A binder for this site has to grip a surface built largely of β-strands, where oily and aromatic side chains lie among polar and acidic ones. It must cover the former while leaving the latter with hydrogen-bond partners. The target is a secreted protein from Actinomycetes, possibly a single domain of it, and the binder is a nanobody of 120 residues.

Target sequence: MVGALVTTIASPAFAGQNASVYCGLTKSDSVGTWNNCGYAQFLSNSIYGVGEELLVVTDLNDDGWSAAVQNYRYDMADPGPYLGIAGGINTDREYRLHMPEGTKIKFRVCPYKVNAGLYTSLCGPWVTGVA

Starting nanobody: QVQLQESGGGLVQPGGSLRLSCAASGSISGFLPVGWYRQAPGKQREQVATIFRGGFKIYADSVKGRFTISRDNAKNTVYLQMNSLKPEDTAVYYCNADYVSDGGGLVDSWGQGTQVTVSS

This is the structural model for those sequences.
Amino acid sequence: MVGALVTTIASPAFAGQNASVYCGLTKSDSVGTWNNCGYAQFLSNSIYGVGEELLVVTDLNDDGWSAAVQNYRYDMADPGPYLGIAGGINTDREYRLHMPEGTKIKFRVCPYKVNAGLYTSLCGPWVTGVA
Amino acid sequence: QVQLQESGGGLVQPGGSLRLSCAASGSISGFLPVGWYRQAPGKQREQVATIFRGGFKIYADSVKGRFTISRDNAKNTVYLQMNSLKPEDTAVYYCNADYVSDGGGLVDSWGQGTQVTVSS
């Protein structure tokens, strides 16, 4: 499964700083692309300026599971993991982060329920963003 | 593969307005985020505005309050309304979208760009 898009391609991508990822396509995908669980994007140079990053997660499926972005913050002494959650199909949830320049965030998207936690066998791949 | 085509650029005086359009060759209801980027000569391409599938919008600080991104799924078009234009807004504007391809996998598409020139 190719569930991550690293924006390192020289044509119009934000090389080496932004990253995006999704989950759903290569695991128990019984009907192709509509089994996507969620999508996340890290924006290192967000609208809030240098040192002000965004992590946005979007729920893509109405299957009773939320989309969670599991992330490790390597700018912190306790790097995590931390969770951000978008609950409901076609909803976005944004998290404003404050990361020193050049520090890293590693993240993936997983199905999530409060009583069950992450459905880790259905998570998308890990991807890394750089502040 | 979805193809994107920008239009609506042109020459405008400072303080003027333009509306850019990004027409898609297929349904945009499946786009994850879609956004506008710009590149001035000798500079790196920069994010201008992005709208996520759930409606969350972001704008670069330099355009916040002046530019508005929107999408019209029925017309398969994303818009950038640009008001109170300044000479520093001069650039080629590109639209970009992430989506899941027919065979699976996260891919993106870029348009070819439209020139915006703001000068007296």

Residues are numbered sequentially along each chain, not by an antibody scheme. All structures and binding effects here come from computation, and none has been measured.

At the start, the binder's CDR1 loop rests on target Tyr39 and Leu60, CDR2 reaches from Tyr39 to Asp92 and Glu94, and CDR3 lies over the target's Ala4, Leu5 and Ser20 to Tyr22. Each round makes replacements in the reference, the best nanobody so far, and is judged against it.

Problem: What does Gly104Arg + Leu106Pro do in CDR3?

Solution: It is expected to reduce affinity sharply. In the reference, Gly104 only grazes the target, but Leu106 nestles against target Ala4, Leu5, Ser20, Val21, Tyr22 and Tyr39. The variant has no reliably modelled placement. Proline is shorter than leucine and constrains the backbone, so it may spoil that fit, although the arginine could also be responsible.

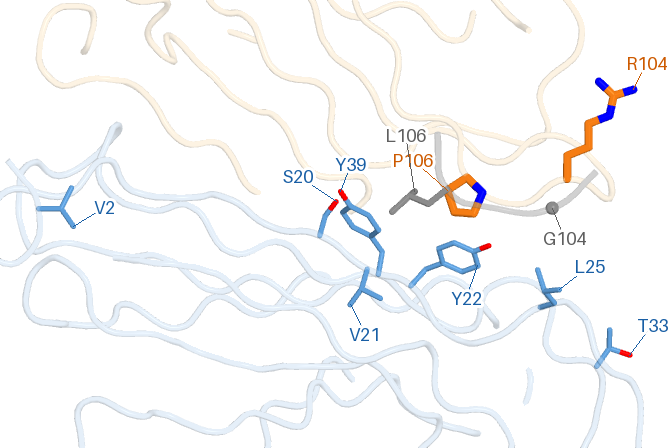
Gly104Arg + Leu106Pro near target Val21, Tyr22 and Tyr39, with old side chains gray, new ones orange and target residues blue. Throughout, dashed lines are the polar contacts of just the one model drawn; a bond that most other predictions lack is treated as absent in the text.

Problem: How does Phe56Tyr, one added hydroxyl in CDR2, fare?

Solution: By the model, this nanobody is far less likely to bind. Phe56 lies against target Val56, Asp92 and Glu94, and its backbone hydrogen-bonds to Asp92. With tyrosine, no dependable complex emerges. The hydroxyl may lack room or a partner, but the contacts do not settle why the effect is so large.

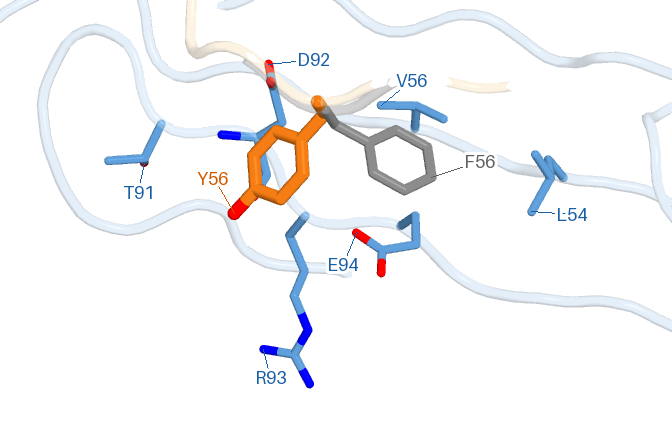
Phe56Tyr, overlaid on the earlier pose, beside target Val56, Asp92 and Glu94.

Problem: What follows from Phe52Leu, also in CDR2?

Solution: A large loss of affinity is predicted. The Phe52 ring spans target Tyr39, Gln41, Leu43 and Val56, whereas the leucine variant cannot be positioned with confidence. Leucine is hydrophobic too, so the ring's size and flat face are probably what matter.

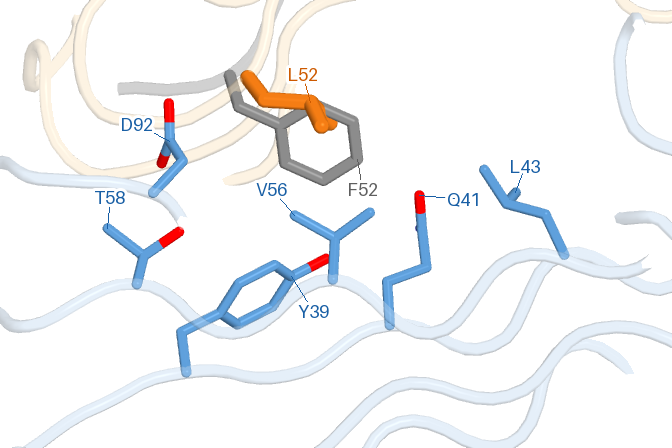
Phe52Leu, overlaid on the earlier pose, near target Tyr39, Gln41, Leu43 and Val56.

Problem: What happens with Ser101Tyr + Leu106Tyr?

Solution: Binding becomes much less likely in the model. Ser101 has no lasting contact to lose, while Leu106 is closely surrounded by target residues. The variant's placement is uncertain. A long, rigid ring may not fit where the branched leucine does, though the two tyrosines cannot be judged separately.

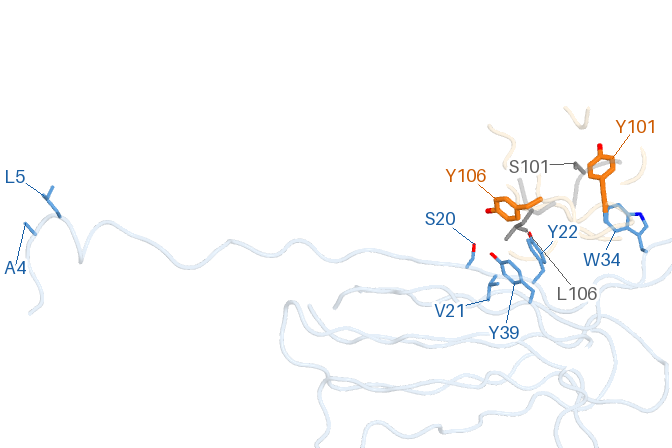
Ser101Tyr + Leu106Tyr with target Leu5, Tyr22, Trp34 and Tyr39.

Problem: How does the nanobody respond to Pro33Asn + Phe52Val?

Solution: Its predicted affinity falls steeply. Pro33 in CDR1 and Phe52 both lean on target Tyr39 in the reference, and no trustworthy arrangement is found without them. Valine is smaller still than the leucine tried at 52, which could be enough, but losing the rigid proline may contribute.

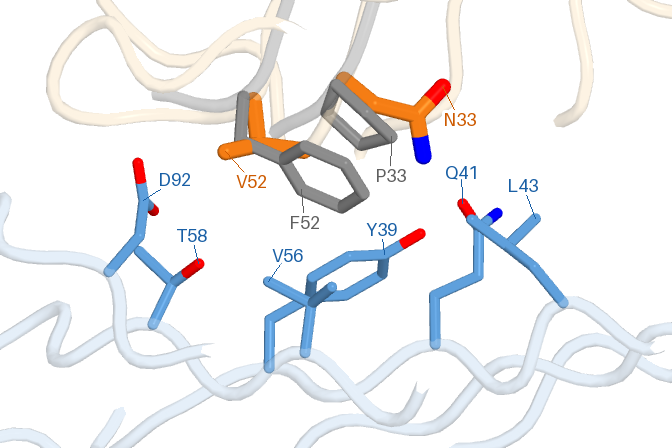
Pro33Asn + Phe52Val, overlaid on the earlier pose, near target Tyr39, Gln41 and Leu43.

Problem: What is the effect of Gly105Asn in CDR3?

Solution: It is expected to enhance affinity, and the variant becomes the reference. Gly105 makes a backbone hydrogen bond to target Tyr22; Asn105 gives that up and rests on target Val2. The binder's Leu106 now also touches target Gly3 and forms a backbone-to-backbone hydrogen bond with Val2. The gain may come from this closer pairing with the target's first strand.

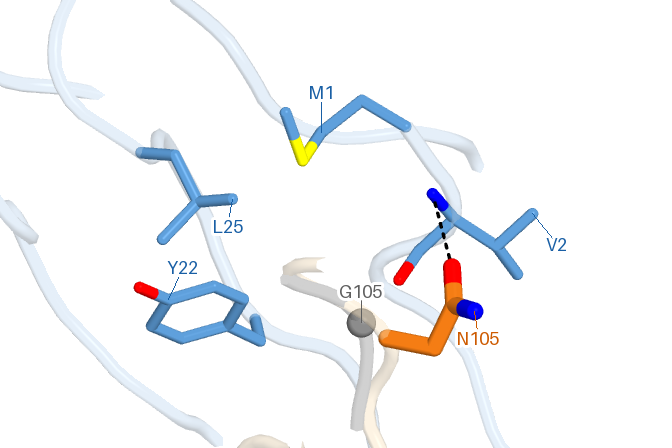
Gly105Asn beside target Met1, Val2 and Tyr22.

Problem: With Asn105 in place, what does Gly104Glu + Leu106Ala bring?

Solution: The model rates it far less likely to bind. Gly104 only brushes target Tyr22 and Leu25, while Leu106 fills the space between the target's first strand, Tyr22 and Tyr39. No convincing complex is obtained. Alanine would leave much of that space empty, although the glutamate's share of the loss is unknown.

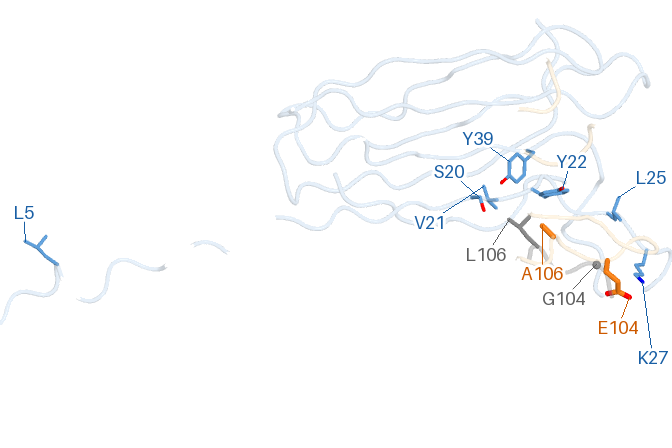
Gly104Glu + Leu106Ala near target Leu5, Tyr22, Lys27 and Tyr39.

Problem: How does Phe52Met compare with the reference?

Solution: Expected affinity is greatly reduced. Phe52 here covers target Gln41, Leu43 and Val56, and the methionine variant finds no well-defined position. As with leucine, a nonpolar chain seems a poor substitute for a broad ring, even when it is long and flexible.

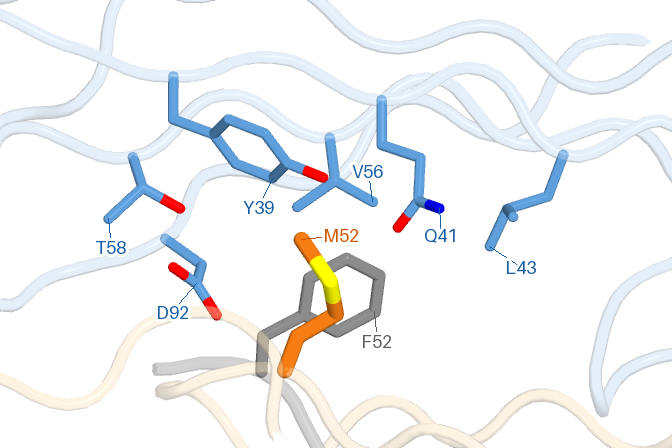
Phe52Met among target Gln41, Leu43 and Val56.

Problem: What comes of Arg53Tyr in CDR2?

Solution: The variant is much less likely to bind, by the model. Arg53 lies along target Leu60 and hydrogen-bonds to target Asn90; with tyrosine, the complex is too uncertain to read. A stiff ring probably cannot match arginine's combination of a flexible stem and a far-reaching polar tip.

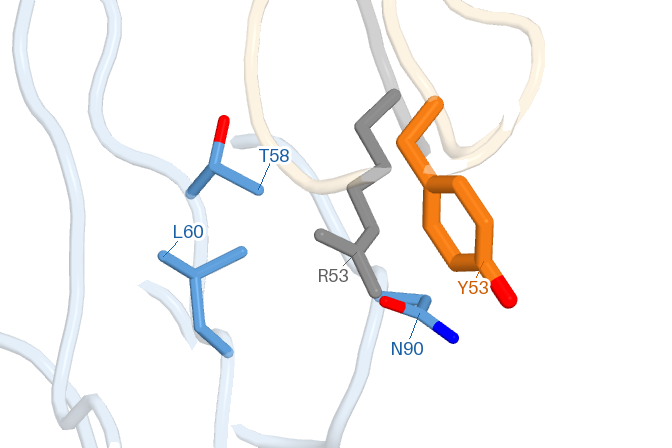
Arg53Tyr, overlaid on the earlier pose, near target Thr58, Leu60 and Asn90.

Problem: Does Tyr59Leu, at the end of CDR2, change anything?

Solution: Predicted affinity stays about level, and the reference stands. Tyr59 has no steady hold on the target, and Leu59 merely skims target Ile47. The position appears too peripheral for this exchange to matter.

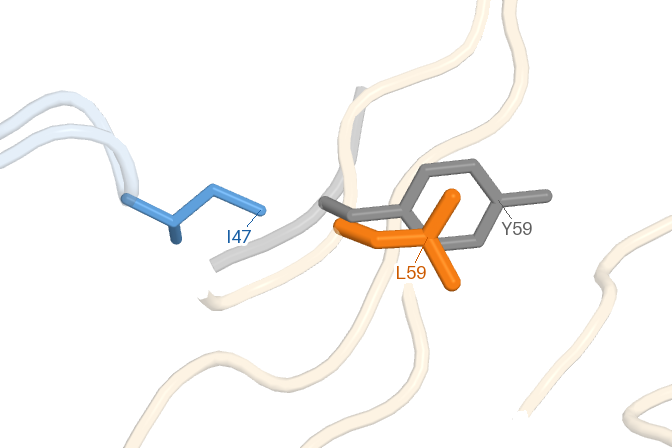
Tyr59Leu beside target Ile47.

Problem: Where does Gly30Ile + Phe52Trp lead?

Solution: It is expected to enhance affinity greatly, and both replacements enter the reference. Gly30 in CDR1 has no steady contact, whereas Ile30 presses on target Asn36 and Leu60. Trp52 keeps phenylalanine's contacts with target Leu43 and Val56, reaches Leu54, and hydrogen-bonds to Gln41, as its ring NH allows.

The nanobody also shifts on the target: its Arg53 leaves Leu60 to lie against Asn90, and its Asn105 meets Met1. Added nonpolar coverage and the new hydrogen bond plausibly explain the gain, but neither replacement is tested alone.

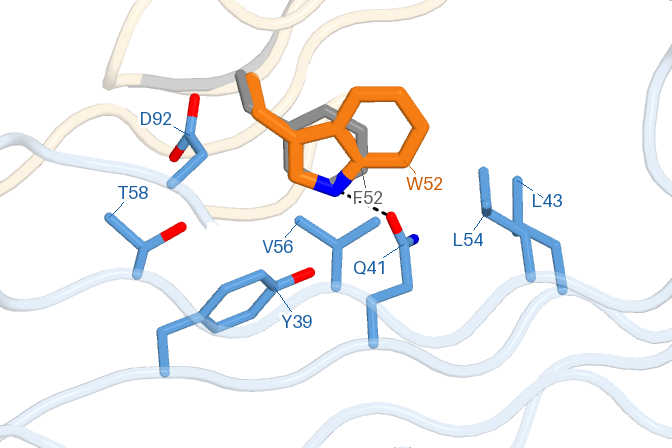
Phe52Trp with target Gln41, Leu43, Leu54 and Val56.

Problem: What results from Gly104Arg + Leu106Arg?

Solution: The model predicts a severe drop in affinity. Gly104 is only lightly in touch with the target, while Leu106 still sits against target Leu5, Val21, Tyr22 and Tyr39. The variant has no credible placement. Burying a charge there would be costly, though Leu106 is again replaced along with a second residue.

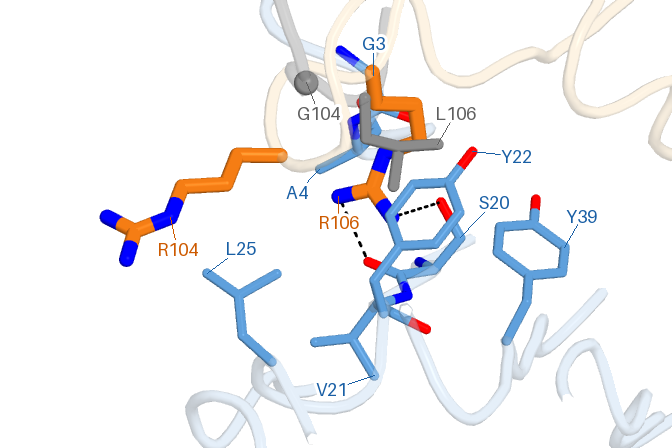
Gly104Arg + Leu106Arg near target Val21, Tyr22, Leu25 and Tyr39.

Problem: And Val107Leu, one position further along CDR3?

Solution: Binding is about as likely as before in the model, so the reference is kept. Val107 grazes target Leu5, Leu107 makes no lasting contact, and the binder's Asn105 slips off target Met1. Neither lost contact seems to count for much.

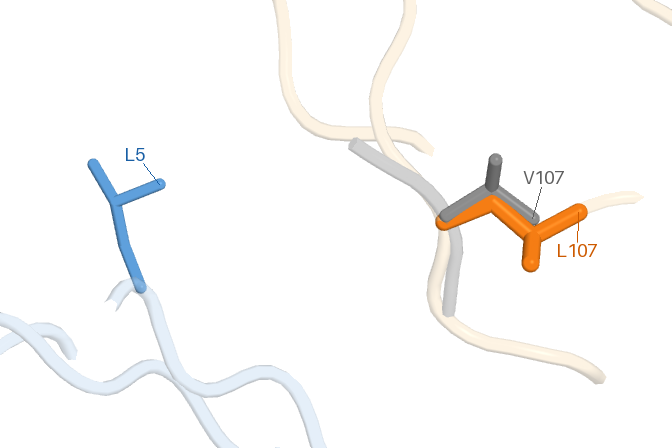
Val107Leu beside target Leu5.

Problem: What does removing a charge with Asp108Asn do?

Solution: The nanobody is more likely to bind, by the model, and Asn108 is carried forward. Both side chains only brush target Leu5 and Thr7, and the binder's Asn105 loses its contact with target Met1, so the contacts do not explain the gain. A neutral amide may be easier to accommodate than a carboxylate beside these uncharged residues.

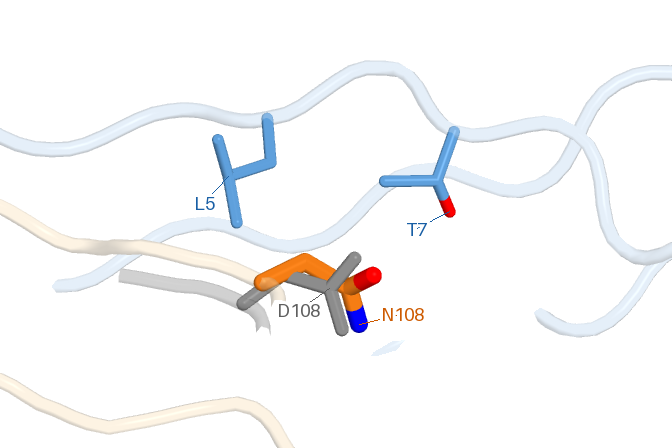
Asp108Asn next to target Leu5 and Thr7.

Problem: What is the result of Gly54Gln in CDR2?

Solution: Affinity is expected to be much lower. Gly54 hydrogen-bonds through its backbone to target Asp92, whereas Gln54 just leans on that residue. The nanobody moves, and its Arg53 loses the hydrogen bond to target Asn90. The turn probably needs glycine's small size or backbone freedom to present its polar groups.

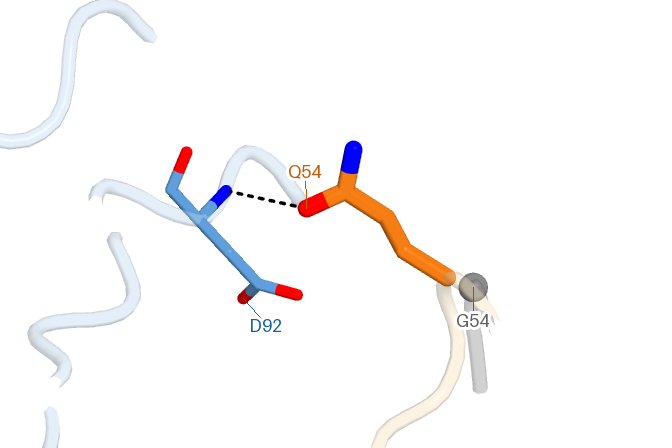
Gly54Gln at target Asp92, with the old binder overlaid on the new pose.

Problem: How does Arg53Lys, which keeps the positive charge, perform?

Solution: It reduces predicted affinity. Lys53 still hydrogen-bonds to target Asn90, but rests on target Leu60 instead of lying against Asn90 as Arg53 does. Together with the tyrosine result, this suggests that arginine's reach and flat guanidinium group matter, beyond charge alone.

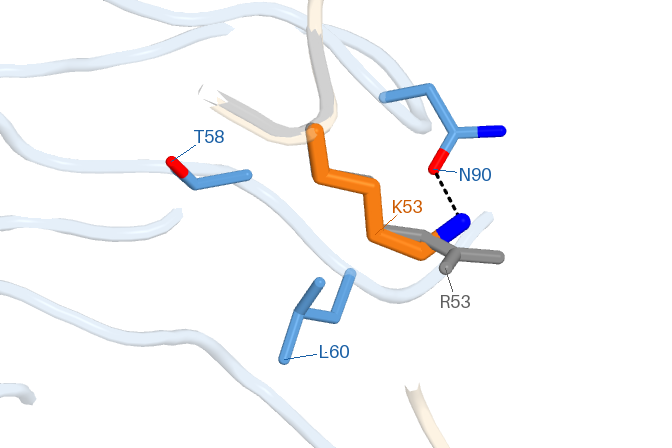
Arg53Lys near target Thr58, Leu60 and Asn90.

Problem: What does Phe56Trp do to the complex?

Solution: It makes binding less likely in the model. Trp56 retains phenylalanine's contacts with target Leu54, Val56, Asp92 and Glu94, including the backbone hydrogen bond. Elsewhere, the binder's Trp52 gains target Asp92, but both Trp52 and Ile58 lose target Leu54, and Ile30 loses target Asn36. The larger ring seems to unsettle its neighbors, and neither it nor tyrosine matches plain phenylalanine.

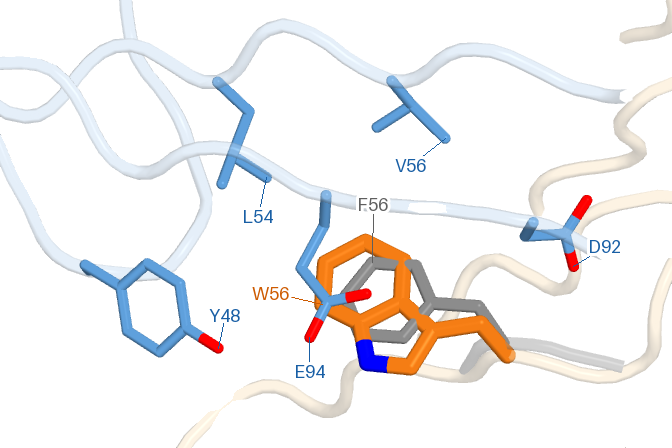
Phe56Trp among target Leu54, Val56, Asp92 and Glu94.

The best design overall carries Gly30Ile + Phe52Trp + Gly105Asn + Asp108Asn. It is predicted to be far more likely to bind than the starting nanobody, and its interface is modelled with confidence.

Final nanobody: QVQLQESGGGLVQPGGSLRLSCAASGSISIFLPVGWYRQAPGKQREQVATIWRGGFKIYADSVKGRFTISRDNAKNTVYLQMNSLKPEDTAVYYCNADYVSDGGNLVNSWGQGTQVTVSS

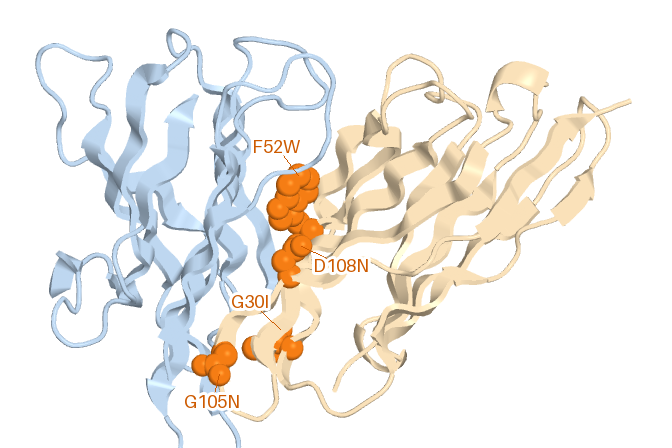
The final complex, with the target pale blue, the binder pale orange and side chains that differ from the start as orange spheres.

The predictions favor a broad aromatic at binder position 52, over target Gln41, Leu43 and Val56. Tryptophan does best, in company with Ile30 on target Asn36 and Leu60. The rest of CDR2 is best served by arginine at 53 for target Asn90, glycine at 54 for a backbone hydrogen bond to target Asp92, and phenylalanine at 56. In CDR3, they favor keeping Leu106 against the target's first strand, Tyr22 and Tyr39, with neutral asparagines at 105 and 108.

The final model also has binder Leu32 and Pro33 on target Tyr39, binder Asp98 hydrogen-bonded to target Ser20 and Tyr39, and binder Gln47, Ile58 and Ala60 around target Ile47, though none of these is tested alone. Binder positions 59 and 107 accept leucine with little predicted effect. The predictions argue against aliphatic side chains at 52, tyrosine or lysine at 53, glutamine at 54, larger rings at 56, and every paired replacement tried that removes Leu106.